# Side-chain swaps in a minibinder against a DUF4402 protein

The target was a DUF4402 domain-containing protein from Candidatus Omnitrophica bacterium CG1_02_40_15.

Target sequence: MKRILTYLTVVLMTLMPIYAYALSDTKTAAVSATVTPLFSVSVSLNTIDFGSVQAGSWAELKTAGGSYHNEVVCKSNNGQTWYIKIKVDHALTSGSNTIPLANFKWMCAYVGSKNPPYAAGTGTLANAIAYISFITTDALVYTCGADEKSNLPNGIGAQFNYGLSVPDTQPAGSYTATVTYTMTETL

Starting binder sequence: VDDDDSSLDDAEYEKLLQIMLEQALKAMARNGRLPLGPDGRMDREVFAFFMYYIAGKNGMPKPTPEQRKKLYEEFQRRFQERLRRQ

Co-folded model of the target and the binder:
């Protein structure tokens, strides 16, 4: 009787069903984050230096490969159409002498993503494939494409060359001016 | 003829060429100065960057190096012809 009861107790303990009964309680915590806007323009070179130029010449600034001189990189995560504009503050000046404003020119013939796979830009160049005279008010360079409104991390690069026609009567001197590049959401 | 070696088909090739010609002629009409190389023809590297931009903007495949050379010569020929008519 004792041995039979012991075996029956062990067998009953090994045959007991596993009861899965679960109580559950749930609490929530609200999560929030604010991503700050990024809207920036940068240039690869802070100077446009034609160096020594001769009267009566056409001088160009382009890269060592002959394609562009300066790259302007535009970054935004603001999801809005943005534009690149360019201007110069005044005609190239040395004392009382100037090189005519129309003789100083810019070109932007390529825009592309700085993010892999580095695709060509889908926006619109206002004046492709030609040197355009600088003016002293903002001139449109590029209107971003819909897929370029947000372009992080590396942005969109616009590639610039510059040209200068020096009159054959131009007085000797050091001629200077300041070019401004503007990235804006305002046409 | 050799479609396996070309990224652009004939219709894409012609469309690319026409868009490039129209934009170059528009720039000339606005008193723009064209980027010329030492031979007095369009600067080849500027042409190549512009060609890749127009192709990419229009959803075309990237032209091969051989197509780029052919496009350049045809662009030069047609551009000079269009200037003579004006």
């Amino acid at each position: 009787m004792k041995r039979i009861l012991t075996y029956l107790t062990v067998v009953l303990m090994t045959l007991m069903p596993i009861y899965a009964y679960a109580l559950s309680d749930t609490k929530t915590a609200a999560v929030s984050a604010t991503v700050t806007p990024l809207f920036s323009v940068s240039v690869s070179l802070n100077t446009i230096d034609f160096g020594s130029v001769q009267a009566g010449s056409w001088a160009e600034l382009k890269t060592a490969g002959g394609s562009y001189h300066n790259e302007v990189v535009c970054k935004s995560n603001n999801g809005q159409t943005w534009y690149i504009k360019i201007k110069v503050d005044h005609a190239l000046t040395s004392g009382s002498n100037t090189i005519p404003l129309a003789n100083f020119k810019w070109m932007c013939a390529y825009v592309g993503s700085k993010n892999p796979p580095y695709a060509a830009g889908t926006g619109t160049l206002a004046n492709a494939i030609a040197y355009i005279s600088f003016i002293t008010t903002d001139a449109l360079v590029y209107t971003c494409g819909a897929d370029e409104k947000s372009n992080l991390p590396n942005g969109i690069g616009a590639q610039f060359n510059y040209g200068l026609s020096v009159p054959d009567t131009q007085p000797a001197g050091s001629y200077t001016a300041t070019v401004t590049y503007t990235m804006t959401e305002t046409l | 003829v050799d479609d396996d070696d070309s990224s652009l088909d004939d219709a894409e090739y012609e469309k690319l060429l026409q868009i490039m010609l129209e934009q170059a002629l528009k720039a000339m009409a606005r008193n723009g100065r064209l980027p010329l190389g030492p031979d007095g023809r369009m600067d080849r590297e500027v042409f190549a960057f512009f060609m890749y931009y127009i192709a990419g903007k229009n959803g075309m495949p990237k032209p091969t190096p051989e197509q780029r050379k052919k496009l350049y010569e045809e662009f030069q020929r047609r551009f000079q012809e269009r200037l003579r008519r004006q």

All structures and binding outcomes here were predicted by computation, not measured in an experiment.

## L36Y/D43E/F49Y

For L36Y/D43E/F49Y, the prediction was much weaker binding than for the starting design, which remained the parent. In the parent binder, loop residue D43 formed a salt bridge with target K62, L36 grazed target E60, and F49 in helix 2 lay against target S67 and Y110. The mutant could not be placed reliably. Each swap enlarged a side chain, so crowding was plausible, but none could be blamed individually.

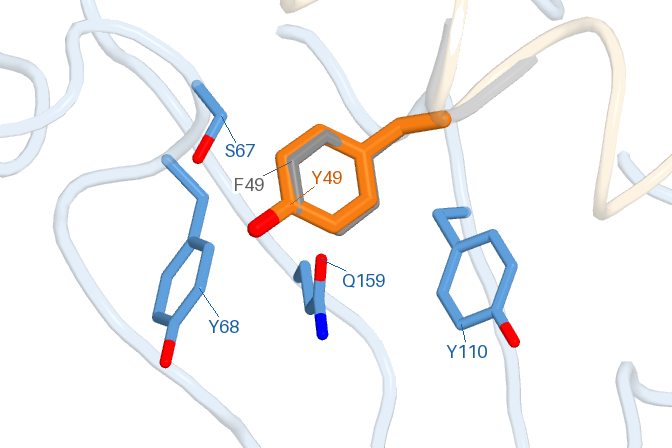
F49Y laid onto the parent's pose, with the old side chain gray, the new one orange, and target S67, Y68, Y110 and Q159 blue. The close-ups each come from a single predicted structure, whose polar contacts are dashed; the discussion ignores those that don't recur across predictions.

## F49L

F49L likely favored complex formation, and this mutant became the parent. Leucine kept the contact with target Y110 and exchanged target S67 for T63, while binder E45 lost its packing against target G66. A compact aliphatic side chain apparently suited this site better than an aromatic ring, even beside a tyrosine.

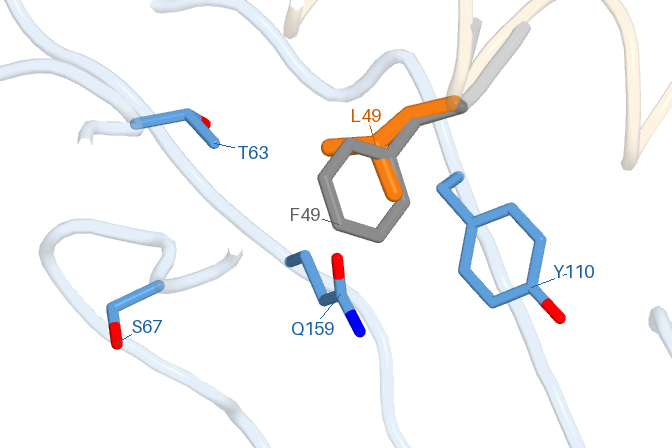
F49L beside target T63, S67, Y110 and Q159.

## G32I/R33M/M42F/F50V

G32I/R33M/M42F/F50V was likely a large setback and was discarded. In the binder's loop, I32 settled against target A130 and I132, M33 kept the arginine's contacts and added packing with target Y131, and F42 still met target I129. In helix 2, V50 retained target A109 and I129 but no longer reached A128. These modest contact changes did not explain so large a decline.

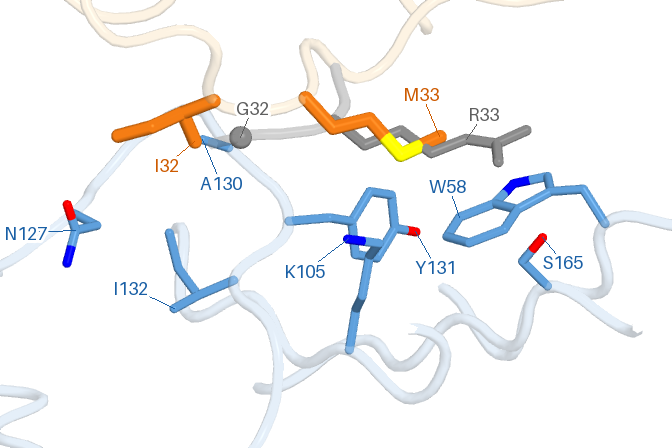
R33M and G32I near target W58, K105, A130, Y131 and I132.

## R33K/E45Y/F50M

R33K/E45Y/F50M was predicted to make the binder far less potent than the parent and was dropped. Binder R33 had rested against target W58 and K105, E45 had hydrogen-bonded to the backbone of target A64 and G65, and F50 had covered target A109, A128 and I129. No dependable complex emerged. Losing the flat guanidinium group, the carboxylate or the rigid ring could each have contributed.

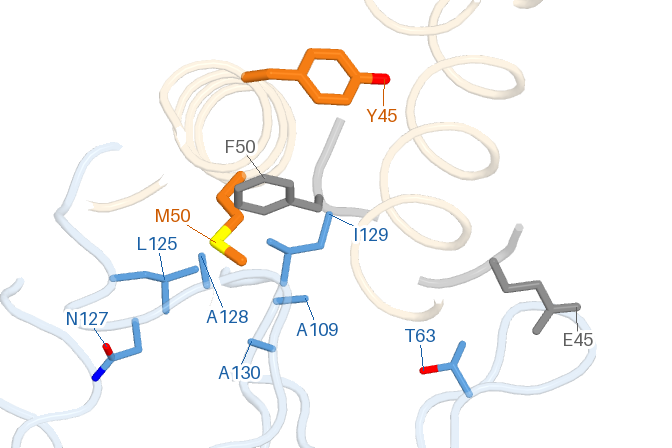
F50M and E45Y laid onto the parent's pose near target T63, A109, A128 and I129.

## R33L/L34F/K57T

The computed call on R33L/L34F/K57T was sharply reduced binding, so the parent stood. Besides replacing R33, the swaps enlarged binder L34, which had skimmed target I129 and Y131, and shortened K57, which had hydrogen-bonded to target T124 and the G123 backbone. Threonine may have lacked the reach for those bonds, but the mutant's placement was too uncertain to tell.

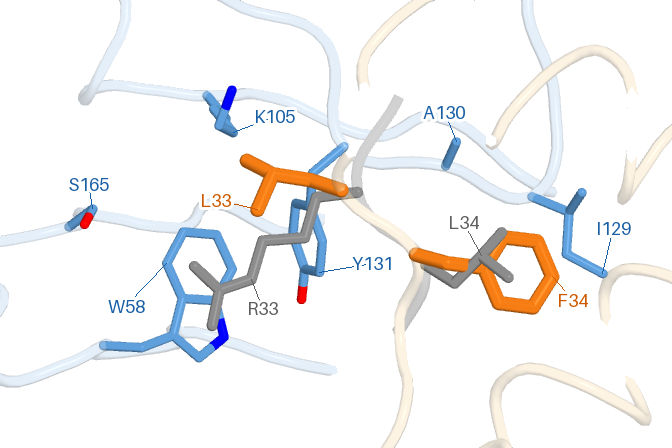
R33L and L34F laid onto the parent's pose near target W58, K105, I129 and Y131.

## K57H

K57H likely disfavored complex formation strongly and was not kept. This swap alone left the binder without a well-defined position on the target. Histidine is shorter than lysine and usually uncharged, and in this parent it may have been unable to replace the hydrogen bonds to target G123 and T124.

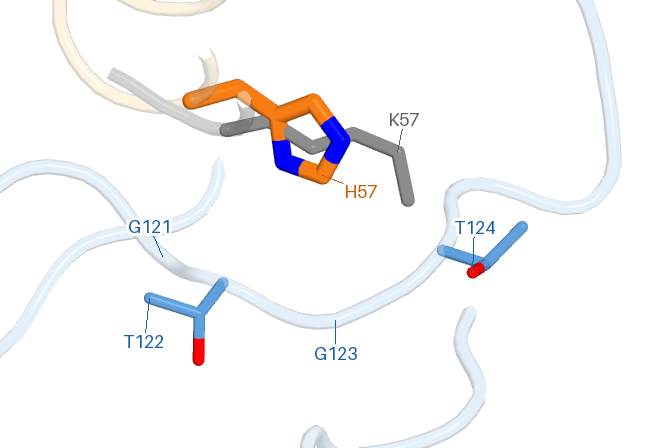
K57H beside target G121, T122, G123 and T124.

## P35N/Y52I/Y53A

P35N/Y52I/Y53A was likely a major setback, leaving the parent unchanged. Binder P35 had nestled against target M107, I129 and Y131, whereas Y52 only brushed target Y110 and A120. Binder Y53 had contacted target Y110, G121, L125 and Y142 and hydrogen-bonded to the backbone of G123 and L125. The mutant found no convincing placement, perhaps because it gave up nonpolar surface at both positions 35 and 53.

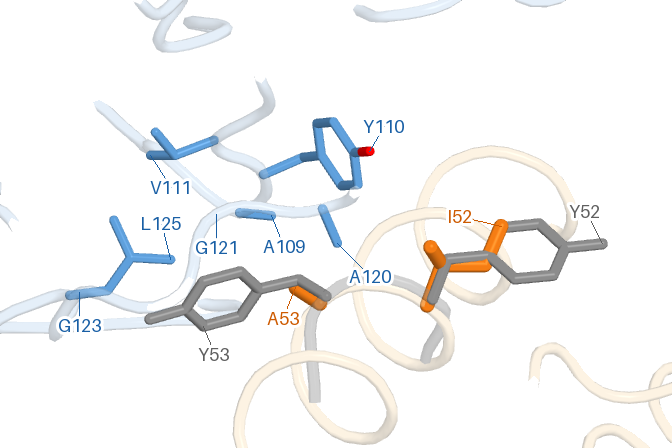
Y53A and Y52I laid onto the parent's pose near target Y110, A120, G121, G123 and L125.

## D4S/G32H/Y52V/K57H

D4S/G32H/Y52V/K57H was predicted to render the binder more potent, and all four swaps were carried forward. Binder H32 lay against target A130 and I132, and V52 against target Y110, where the old residues had made only glancing contact. Binder H57 hydrogen-bonded to the backbone of target T122 and G123, giving up the bond to T124. Binder R30 lost its bond to target N127, and position 4 had no lasting contact before or after.

K57H had fared badly alone, so its effect seemed to depend on context. Closer packing at positions 32 and 52 may have steadied the binder enough to accommodate it, although no swap could take sole credit.

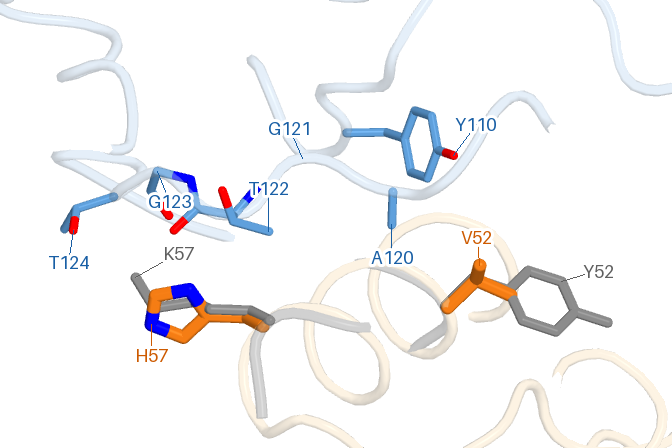
K57H and Y52V near target Y110, A120, T122, G123 and T124.

## V46I/Y53H/G56A

For V46I/Y53H/G56A, the prediction was enhanced binding, and the mutant became the parent. Binder I46 kept target M107 and I129 as partners, and the new methyl group of A56 met target A120. Binder H53 retained the tyrosine's packing, added target V111, and hydrogen-bonded to the target backbone at V111, G121 and G123 instead of G123 and L125. The smaller imidazole, able to donate and accept hydrogen bonds, may have suited this stretch of backbone, though its contribution was not isolated.

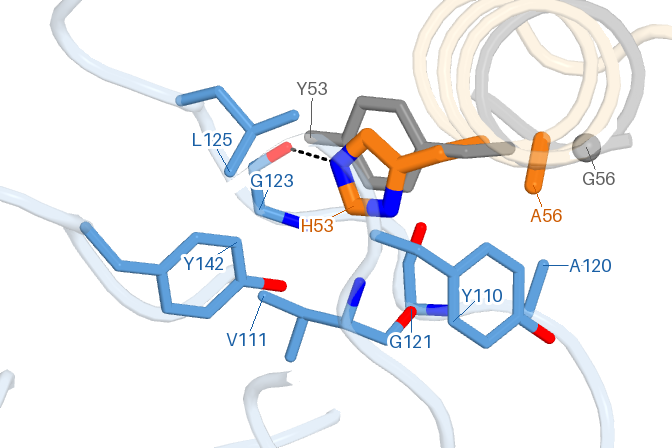
Y53H and G56A among target Y110, V111, A120, G121, G123, L125 and Y142.

## F50W/H53I/H57L

F50W/H53I/H57L likely disfavored complex formation by a wide margin and was set aside. No trustworthy arrangement of the chains was obtained. Isoleucine and leucine cannot form side-chain hydrogen bonds, which probably mattered beside the backbone of target G121 to G123. Tryptophan may also have overfilled the space that binder F50 occupied among target A109, L125, A128 and I129.

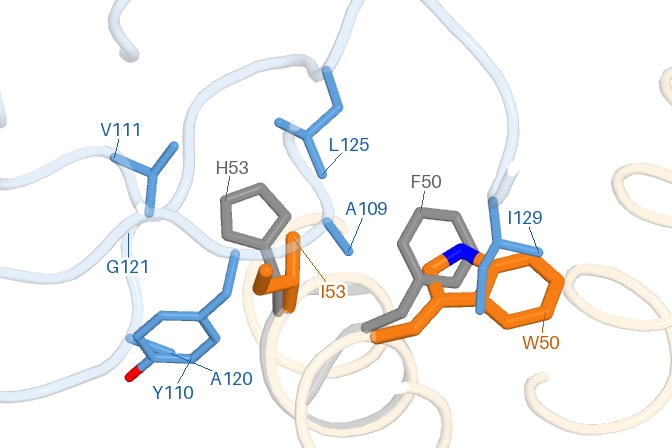
H53I and F50W laid onto the parent's pose near target A109, Y110, V111, G121, L125 and I129.

## I46S

I46S was likely a severe setback, and isoleucine was retained. Where binder I46 had pressed against target M107 and I129, serine made only faint contact with those residues and with target A109 and N161. As a lone swap, it suggested that this nonpolar patch needed a hydrophobic side chain large enough to cover it.

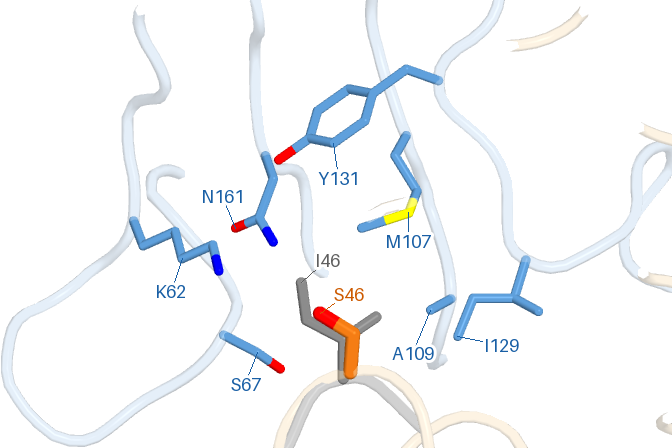
I46S near target M107, A109, I129 and N161.

## M42K/E45A/V52L

M42K/E45A/V52L was expected to leave the binder much less potent than the parent and was rejected. Binder M42 had contacted target I129, E45 had met target A64, and V52 had met target Y110. The mutant's contacts could not be established. A charge beside nonpolar I129 was one plausible cost, but it could not be separated from the other swaps.

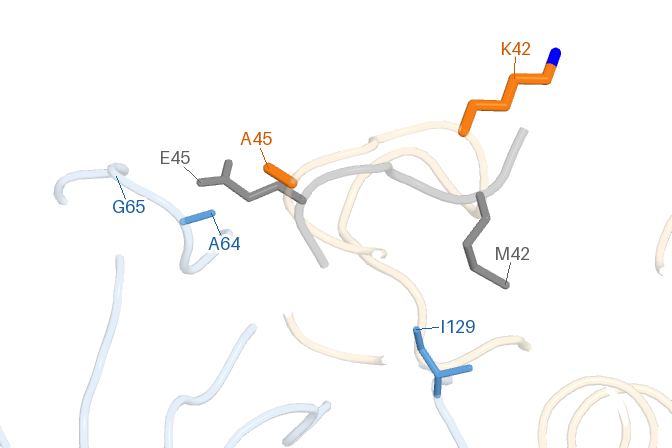
E45A and M42K laid onto the parent's pose near target A64, G65 and I129.

## A27Y/L34A/I46S

The computed call on A27Y/L34A/I46S was greatly reduced binding, and the parent was kept. Binder A27 in helix 1 had lightly touched target A128 to A130, as L34 had target I129 and Y131. I46S, already damaging alone, could have accounted for the decline. This mutant also lacked a credible placement, so the bulky tyrosine or the shortened loop residue may have added harm.

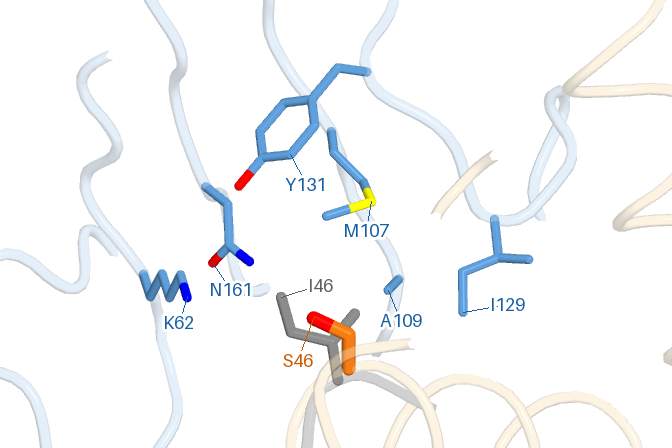
I46S laid onto the parent's pose near target M107, A109, I129 and Y131.

## P35L/E45L/F50T

P35L/E45L/F50T likely made complex formation far less favorable and was not adopted. The swaps removed the binder's rigid proline beside target M107, I129 and Y131, its glutamate beside target A64, and its phenyl ring beside target A109, L125, A128 and I129. The new complex was too uncertain to interpret, but small, polar threonine seemed a poor match for that last, greasy surface.

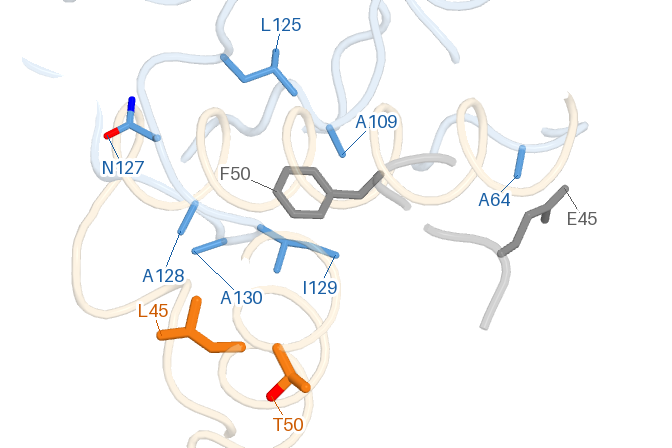
F50T and E45L laid onto the parent's pose near target A64, A109, L125, A128 and I129.

## K15E/Q23E/V52L

K15E/Q23E/V52L was likely a wash, so the parent stayed. Binder position 15 made no persistent contact with either side chain. Binder E23 loosened against target A128, L52 only grazed target Y110 and A120, and H53 lost its packing with target V111. These losses appeared tolerable, which suggested that the earlier decline with M42K/E45A/V52L owed more to position 42 or 45 than to V52L.

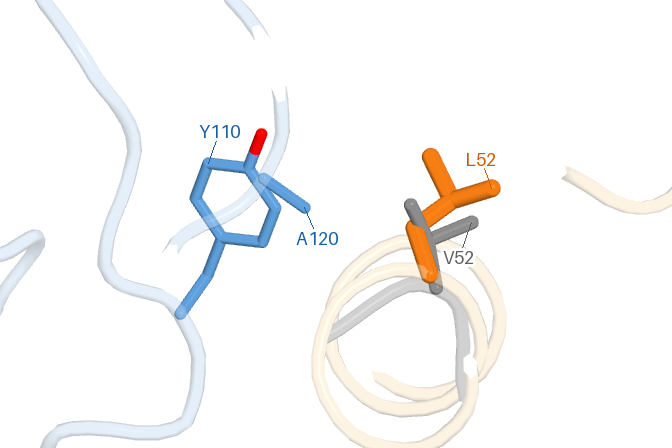
V52L beside target Y110 and A120.

## L36H/L49T/V52Y

L36H/L49T/V52Y was predicted to render the binder far less potent and was discarded. Binder L49 and V52 had both leaned on target Y110, while L36 sat at the fringe of target E60 and K62. The mutant had no reliable bound geometry. A polar residue at 49 and a bulky ring at 52 may together have spoiled the fit around Y110, although earlier parents had accommodated Y52.

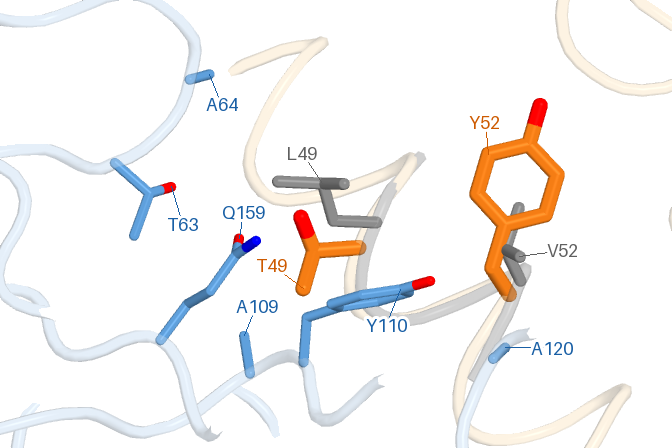
L49T and V52Y laid onto the parent's pose near target T63, Y110, A120 and Q159.

## The final design: D4S/G32H/V46I/F49L/Y52V/Y53H/G56A/K57H

The best design combined F49L, D4S/G32H/Y52V/K57H and V46I/Y53H/G56A. It was predicted to bind far better than the starting design, and its interface was modelled with confidence.

Final binder sequence: VDDSDSSLDDAEYEKLLQIMLEQALKAMARNHRLPLGPDGRMDREIFALFMVHIAAHNGMPKPTPEQRKKLYEEFQRRFQERLRRQ

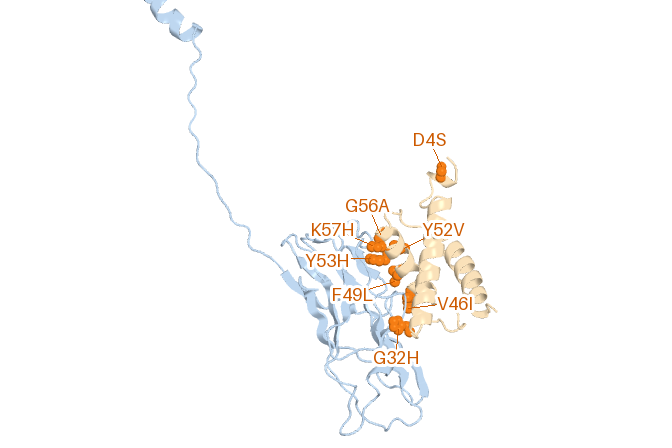
The whole final complex, with the target pale blue, the binder pale orange, and side chains that differ from the start as orange spheres.

## What this target wants from a binder

The predictions favored nonpolar cover for the surface around target M107, A109 and I129, supplied by binder P35, M42, I46 and F50. Beside target Y110, they favored compact aliphatic residues, binder L49 and V52. Single swaps supported leucine over phenylalanine at 49 and isoleucine over serine at 46, while the other preferences were inferred from combined swaps and contacts.

Along target A120 to L125, the favored binder offered a small A56 and the hydrogen-bonding rings of H53 and H57. Elsewhere, binder H32 covered target A130 and I132, R33 lay on target W58 and paired its backbone with that of Y131, E45 met target A64, and acidic D43 bridged to target K62.

The predictions argued against serine at binder position 46, and against K57H without its accompanying swaps. They also disfavored every mutant that replaced binder R33, P35, M42, D43, E45 or F50, or put an aliphatic residue at 53, although each of those mutants carried other changes too.